# Reshaping a minibinder against a PadR domain from Reinekea

The target was the N-terminal domain-containing PadR transcription regulator from Reinekea, or possibly one domain of that protein. Its site was largely helical, with hydrophobic patches bordered by charged side chains and loops.

Target sequence: MNRCDLIILGQLFSNDQHGYEIKSFVEERELNRWANISVSSIYHRLGWLADHGYIKNKAPSAGKPQRNEYRLTSKGKERLYEQVQQFISGFNDDPRTLGLSFLHVLPTDLAISQLKSHIELLEEDIRHLKRIIRRNKPTATLSPLSPLLNNMSLDHLKVELKYMKAVLDVLSDPDSAAQLTSFFSINE

Starting binder, 66 residues in three helices: DYSEEEIRSILEFLISNSQSSRYMHIYFEIMAVLSSGRLESLSPEQRRLFRAYVEFAVHLAERLRR

A model of the two together, with the target as the first chain:
């Protein structure tokens, strides 16, 4: 299941409730300011969703979905409901532990450098989330779920930071680093 | 300071290009406030929270653009 599709369907659901369009994503001036981005993945998924009957193109343009208006079909709404339930009930794929399982294939210096860079990014995000959480009082929340989702995000980052630091410690100890390399090398 | 139009562009960039779902709820809450057209109706405390959300979104967009 494509995360982009859930986002598109969810935004069109909100658009139906509030009367605006998803194609407002792209204004030429705004795109140039923030974009060295490709928005082609959004346009590709809009086309795919329309071709499969999940959304309808209300005002077709000259083959460019970015100028089209879209609405959610009944099939699209049912898909959205199913997708939301599946995301809530699904288990996360966490490619980080998979990557760490192959950490031994990197030169040790490169592995250490990558871990330090990631730790720095985690610490930056934790600082930002802590500022958000300090402002997320019961009387000043935006969504009723905001404090819970923000705290959950912070707790995830703290767990990641804890173990990235622990892995960095393993690689920084010469005996442990040598043991890691020899375990996977299997000199026969 | 960012205009509403600029904030929408930042969020669209993040939604389209982020590899992680980790902060999507922050982007969607910003979008919901802007879609209501009621930034001015936020209390002072809600406005401080909203500003912190936008500051984080801008930070993430700058990181991703690099």
């Amino acid at each position: 299941m494509n995360r982009c599709d859930l986002i598109i369907l969810g935004q069109l659901f909100s658009n139906d409730q509030h009367g605006y369009e998803i194609k407002s994503f792209v204004e030429e001036r705004e795109l140039n300011r923030w974009a060295n981005i490709s928005v082609s993945s959004i346009y590709h998924r809009l086309g795919w969703l329309a071709d499969h009957g999940y959304i309808k193109n209300k005002a077709p343009s000259a083959g460019k979905p970015q100028r089209n208006e879209y609405r959610l079909t009944s099939k699209g709404k049912e898909r959205l409901y199913e997708q939301v339930q599946q995301f809530i009930s699904g288990f996360n794929d966490d490619p980080r532990t998979l990557g760490l399982s192959f950490l031994h294939v990197l030169p040790t210096d490169l592995a250490i450098s990558q871990l330090k860079s990631h730790i720095e990014l985690l610490e930056e995000d934790i600082r930002h989330l802590k500022r958000i959480i300090r402002r997320n009082k019961p009387t000043a929340t935006l969504s009723p779920l905001s404090p819970l989702l923000n705290n959950m995000s912070l707790d995830h980052l703290k767990v990641e930071l804890k173990y990235m630091k622990a892995v960095l410690d393993v690689l920084s100890d010469p005996d442990s680093a040598a043991q890691l390399t020899s375990f996977f090398s299997i000199n026969e | 300071d960012y205009s509403e139009e600029e904030i929408r562009s930042i969020l669209e960039f993040l939604i389209s290009n982020s590899q992680s779902s980790r902060y999507m709820h922050i982007y969607f809450e910003i979008m919901a406030v802007l879609s209501s057209g009621r930034l001015e109706s936020l209390s002072p405390e809600q406005r401080r929270l909203f500003r912190a959300y936008v500051e984080f979104a801008v930070h993430l967009a700058e990181r991703l653009r690099r």

All structures and binding effects here were computed rather than measured, and could be mistaken. Each variant was compared with its parent, the best design up to that point.

## Binder helix 2 and the preceding loop

Introducing M24R/I26V was predicted to weaken binding sharply, leaving no reliable pose. Binder Met24 had rested against target Arg3 and Ile7, whereas binder Ile26 was peripheral. Arginine beside the target's own arginine may have caused repulsion, though the mutations were not tested separately.

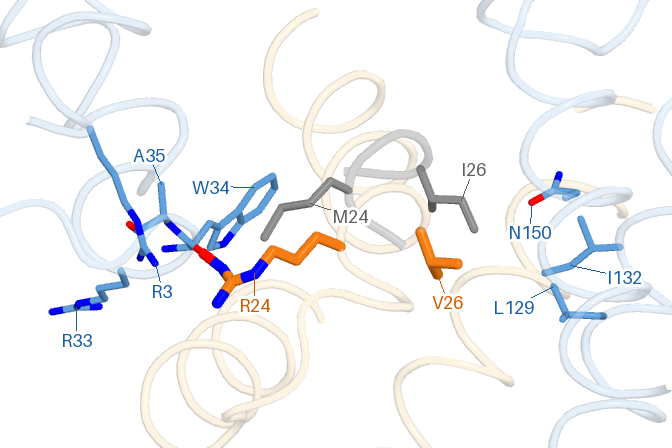
M24R/I26V near target Arg3, Leu129, Ile132 and Asn150, with old side chains in gray, new ones in orange and target residues in blue. Each close-up shows one of several predicted models, with close polar atoms joined by dashes; the description keeps to bonds found in a majority of the models.

The predicted consequence of R22S/Y23E/M24K was much weaker binding, again without a trustworthy pose. Binder Arg22 had formed a salt bridge with target Glu160, and binder Tyr23 a hydrogen bond with target Asp125. The variant removed both side chains and probably brought like charges together at target Asp125 and Arg3.

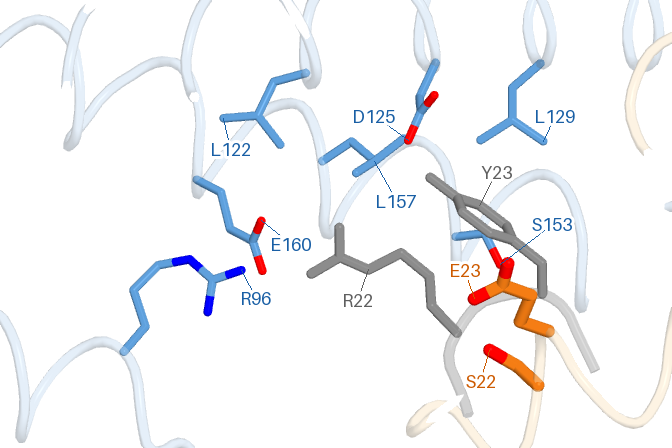
R22S/Y23E laid onto the parent's pose, near target Asp125, Leu157 and Glu160.

## Binder helix 3 and the surface around target Ile132

Variant I26Y/Y53Q/F56N showed a large loss in predicted affinity and could not be placed with confidence. Binder Tyr53 had covered target Ile132 and Leu142 and hydrogen-bonded to Asn150, while binder Phe56 lay across target Asp125, His128, Leu129 and Ile132. Smaller polar amides were probably poor substitutes for rings on this partly hydrophobic surface.

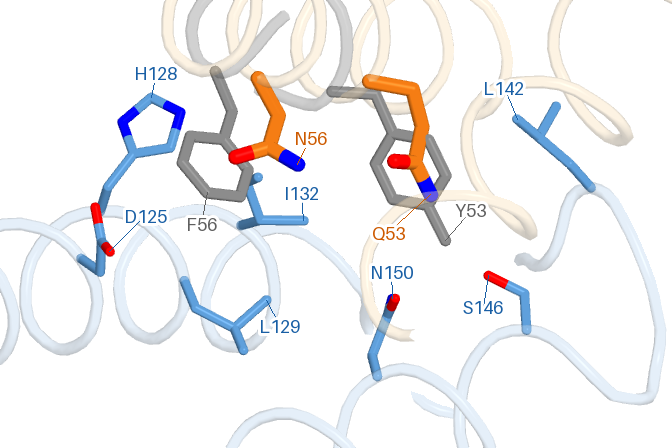
F56N and Y53Q among target His128, Leu129, Ile132, Leu142 and Asn150.

With L49Y/Y53L, binding was predicted to improve, and this variant became the parent. Binder Tyr49 kept the old leucine's contacts with target Ile132, Arg135 and Thr141, exchanged Asn136 and Leu142 for Ala140, and took over the hydrogen bond to Asn150 from binder position 53. There, leucine maintained contact with target Ile132. The pair seemed to work together, relocating the tyrosine hydroxyl while preserving hydrophobic cover.

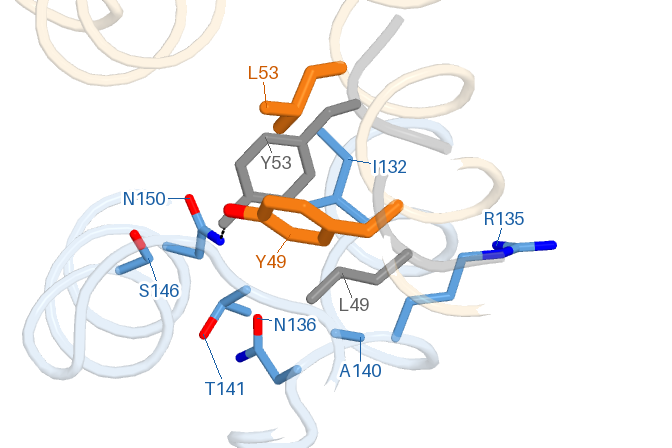
L49Y/Y53L beside target Ile132, Arg135, Ala140, Thr141 and Asn150.

## Binder helices 1 and 2 and their surroundings

The computed effect of L11N/S18G was weakened binding. Binder position 11 had no persistent target contact in either form, but Gly18 lost the backbone hydrogen bond that Ser18 had made to target Arg3. The pose shifted, separating binder Ile10 from target Trp34 and binder Phe13 from target Ile37. A flexible glycine or a polar asparagine may have unsettled helix 1.

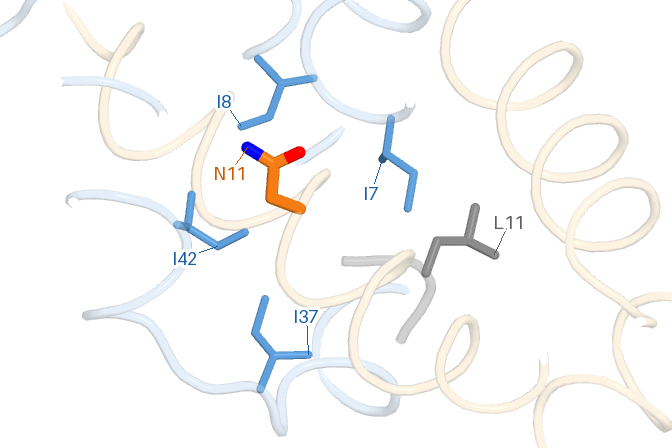
L11N, with the old binder laid onto the new pose, near target Ile7, Ile8, Ile37 and Ile42.

Variant E5D/R48A gained predicted affinity and was carried forward. Binder Glu5 had only grazed target Glu28 and Asn32, whereas the shorter Asp5 settled against target Arg29, a plausible partner for an acid. Binder position 48 remained marginal, although alanine removed a positive charge near target Arg135. Either mutation could have helped.

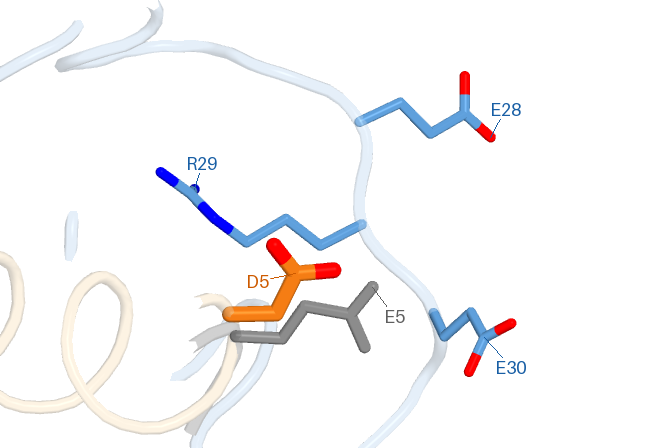
E5D beside target Glu28, Arg29 and Glu30.

Adding E29N/L53A was predicted to weaken binding greatly. Binder Asn29 retained the glutamate's hydrogen bond to target Ser146 but lost its packing and backbone hydrogen bond with target Leu142. Binder Ala53 scarcely reached target Ile132. Both replacements were apparently too short for their partners.

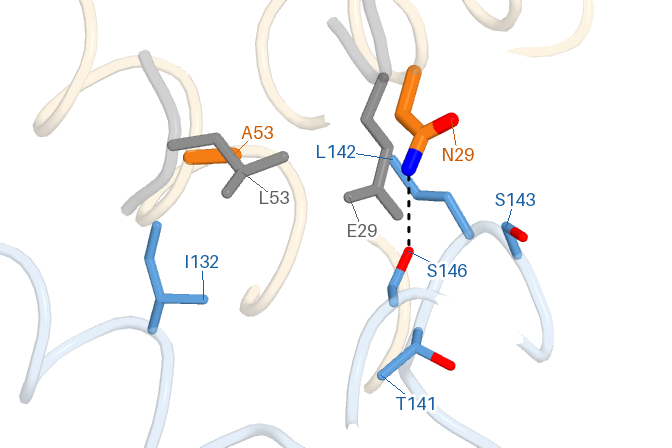
E29N/L53A near target Ile132, Leu142 and Ser146.

The modelled consequence of I10A/Y27P/M31L was a steep decline in binding. Binder Ala10 lost the isoleucine's contact with target Trp34, and binder Leu31 lost the methionine's contact with target Phe25. Binder position 27 made no lasting target contact, but proline could have distorted helix 2. Binder Phe13 also came away from target Trp34 and Ile37.

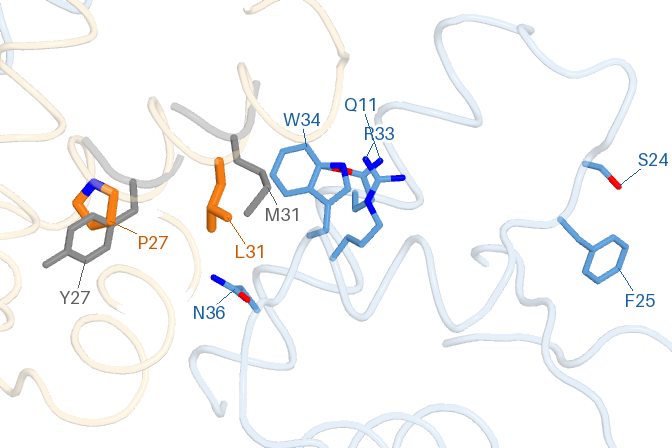
M31L and Y27P with target Gln11, Phe25 and Trp34.

Variant L11A/S16V/M31L brought a gain in predicted affinity and became the parent. Binder Val16 packed against target Cys4, where serine had only skimmed the region around target Ile42; a nonpolar side chain may have suited this spot better. Binder Ala11 and Leu31 had no sustained target contacts. M31L again gave up target Phe25, suggesting that this contact was dispensable and that the preceding variant's decline owed more to its other mutations.

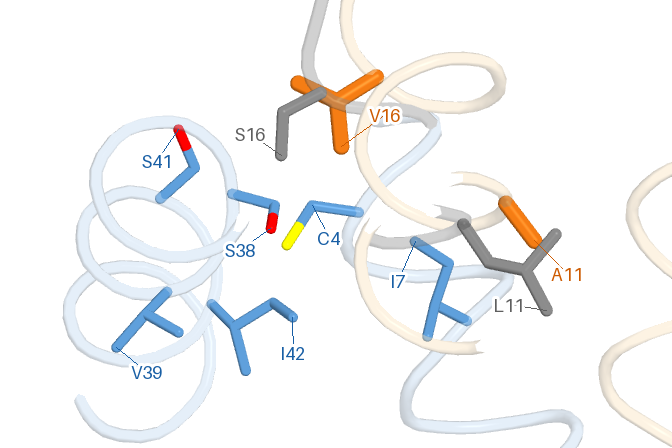
S16V and L11A near target Cys4, Ile7 and Ile42.

When E12A/S18W/S43N was introduced, predicted binding weakened. Binder Glu12 had lain against target Ile7 and Ile42 while forming a salt bridge with Arg29, and alanine did neither. Binder Trp18 leaned on target Arg3 but lost the backbone hydrogen bond, and binder position 43 stayed peripheral. The added ring apparently did not repay the lost interactions.

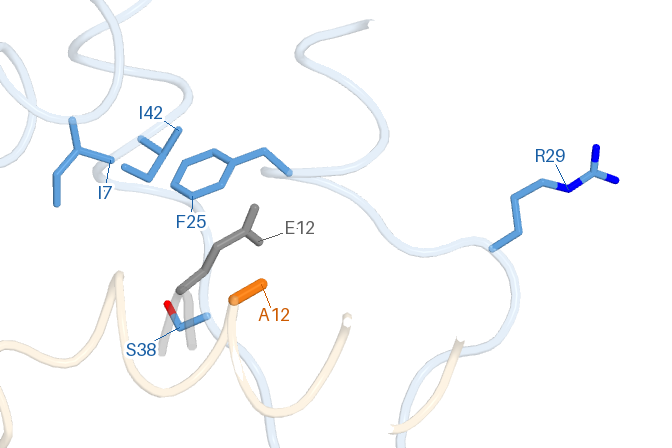
E12A among target Ile7, Phe25, Arg29 and Ile42.

## Binder helix 3 and the interface rim

The expected consequence of S21Y/E45D was preserved binding, so the parent was kept. Binder Tyr21 made fuller contact with target Arg3. Binder Asp45 exchanged a hydrogen bond to target Thr139 for a salt bridge with Lys137, still touching Ala140. These exposed contacts may have been worth little.

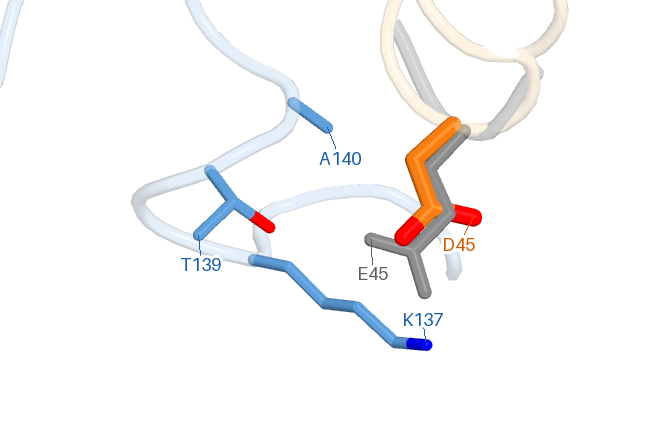
E45D beside target Lys137, Thr139 and Ala140.

Variant V16A/L53M/F56Q showed a large drop in computed affinity. Binder Ala16 touched target Ile42 instead of Cys4, and binder Met53 hardly met target Ile132. Binder Gln56 kept target His128 and Ile132 but lost Asp125 and Leu129. Thinner packing along helix 3 was a likely contributor.

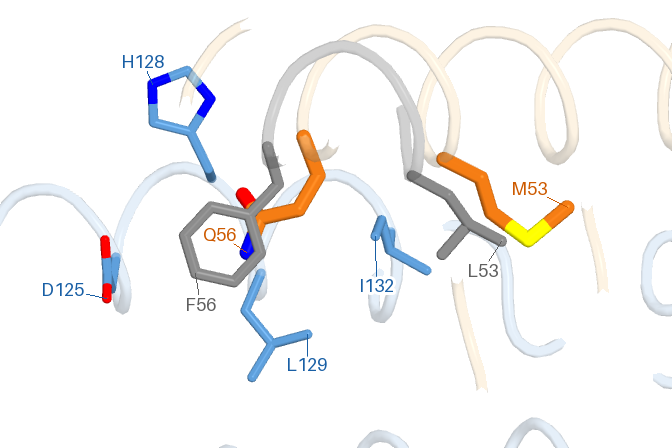
F56Q and L53M against target Asp125, His128, Leu129 and Ile132.

Introducing S43Q/F56V was predicted to weaken binding severely. Binder Ser43 had had only a faint contact with target Thr139 to lose. Binder Val56, although hydrophobic, failed to reach target Asp125 and Leu129, suggesting that this position needed the breadth of a ring as well as nonpolar character.

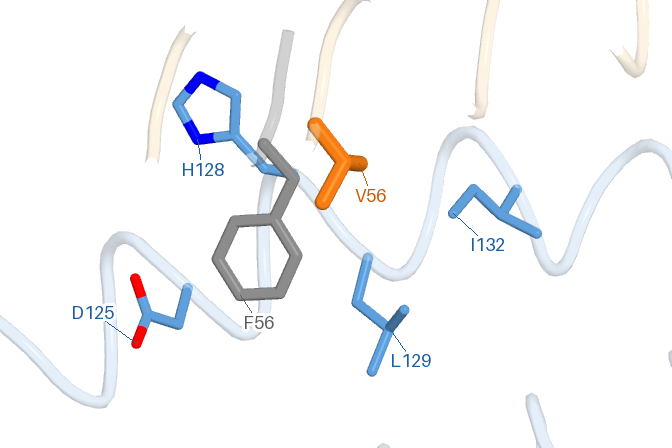
F56V facing target Asp125, His128, Leu129 and Ile132.

For A48E/F50Y, the prediction was essentially unchanged binding, and the parent stayed. Binder Glu48 formed a salt bridge with target Arg135, while binder position 50 remained out of regular contact. On the rim, the cost of shedding water may have offset the new charge pair.

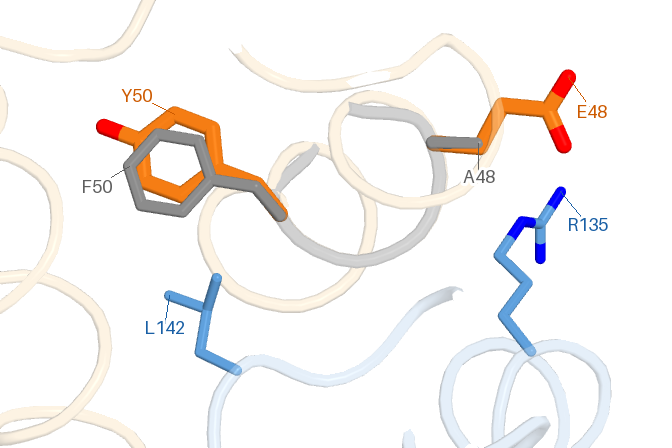
A48E/F50Y near target Arg135 and Leu142.

Variant S43N/F56E suffered a large loss in predicted affinity. Binder Asn43 still only brushed target Thr139. Binder Glu56 kept contact with target His128, Leu129 and Ile132 but lost Asp125. A carboxylate next to that acid and over hydrophobic side chains was probably unfavorable.

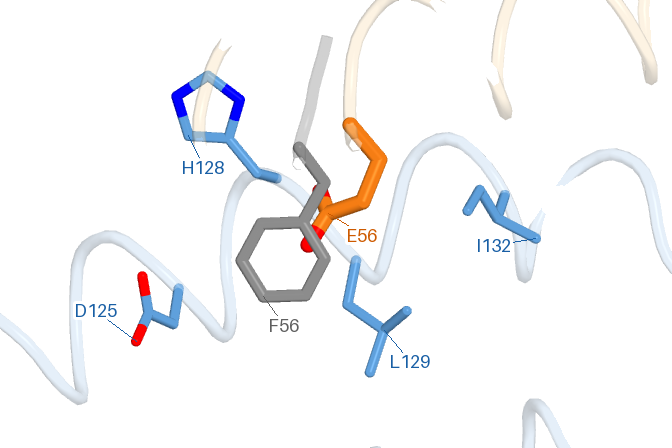
F56E among target Asp125, His128, Leu129 and Ile132.

With Y23I/S35Y, binding was predicted to stay about the same, and neither mutation was retained. Binder Ile23 lost the tyrosine's hydrogen bond to target Asp125 and its contact with Leu157. Binder Tyr35 extended beyond target Ile22 to Gln11 and Phe25 and hydrogen-bonded to Arg29. The changes may have cancelled, or each may have mattered little.

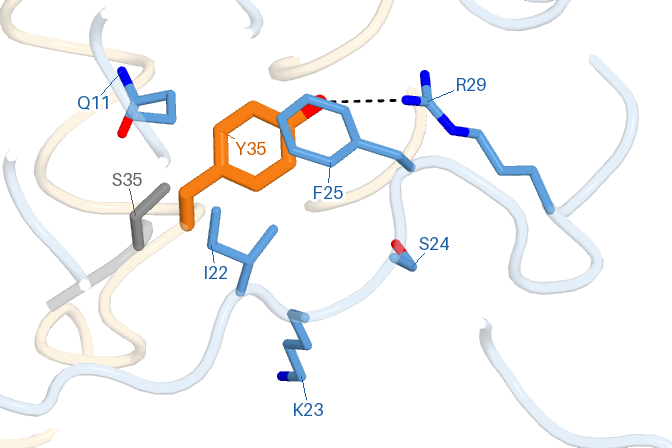
S35Y beside target Gln11, Ile22, Phe25 and Arg29.

## The assembled interface

The best design combined L49Y/Y53L, E5D/R48A and L11A/S16V/M31L. It was predicted to bind far better than the starting binder, with a confidently modelled interface.

Final sequence: DYSEDEIRSIAEFLIVNSQSSRYMHIYFEILAVLSSGRLESLSPEQRAYFRALVEFAVHLAERLRR

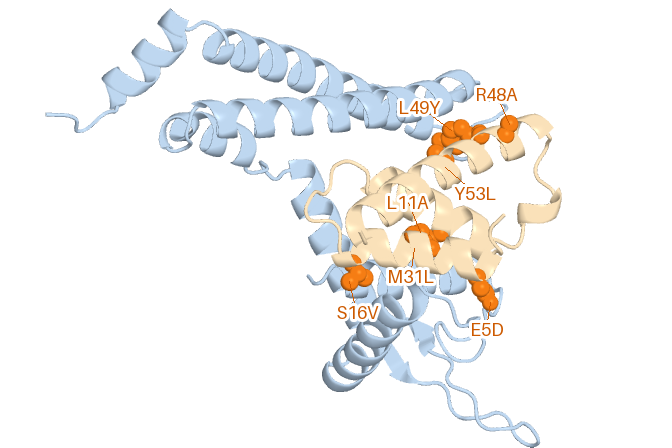
The final complex, with the target in pale blue, the binder in pale orange and side chains that differ from the start as orange spheres.

## What this target wants from a binder

Because mutations came in groups, preferences at single positions remained inferences. The predictions most consistently favored a broad aromatic side chain at binder position 56, spanning target Asp125, His128, Leu129 and Ile132: every variant with asparagine, glutamine, valine or glutamate there fared far worse. Nearby, they favored binder Leu53 against target Ile132, binder Tyr49 hydrogen-bonded to target Asn150, and binder Glu29, long enough to reach the target's Leu142 backbone.

Along binder helix 1, the predictions favored hydrophobic Ile10 and Phe13 against target Trp34, a small nonpolar Val16 by target Cys4, and acids at binder positions 5 and 12 near target Arg29. Beyond that helix, the favored designs kept binder Ser18 and Met24 at target Arg3, and binder Arg22 paired with target Glu160.

The predictions argued against a positive charge at binder position 24, proline within helix 2, and shortening the side chains that reached target Trp34, Ile132 or Leu142. Extra salt bridges on the rim brought no evident predicted gain.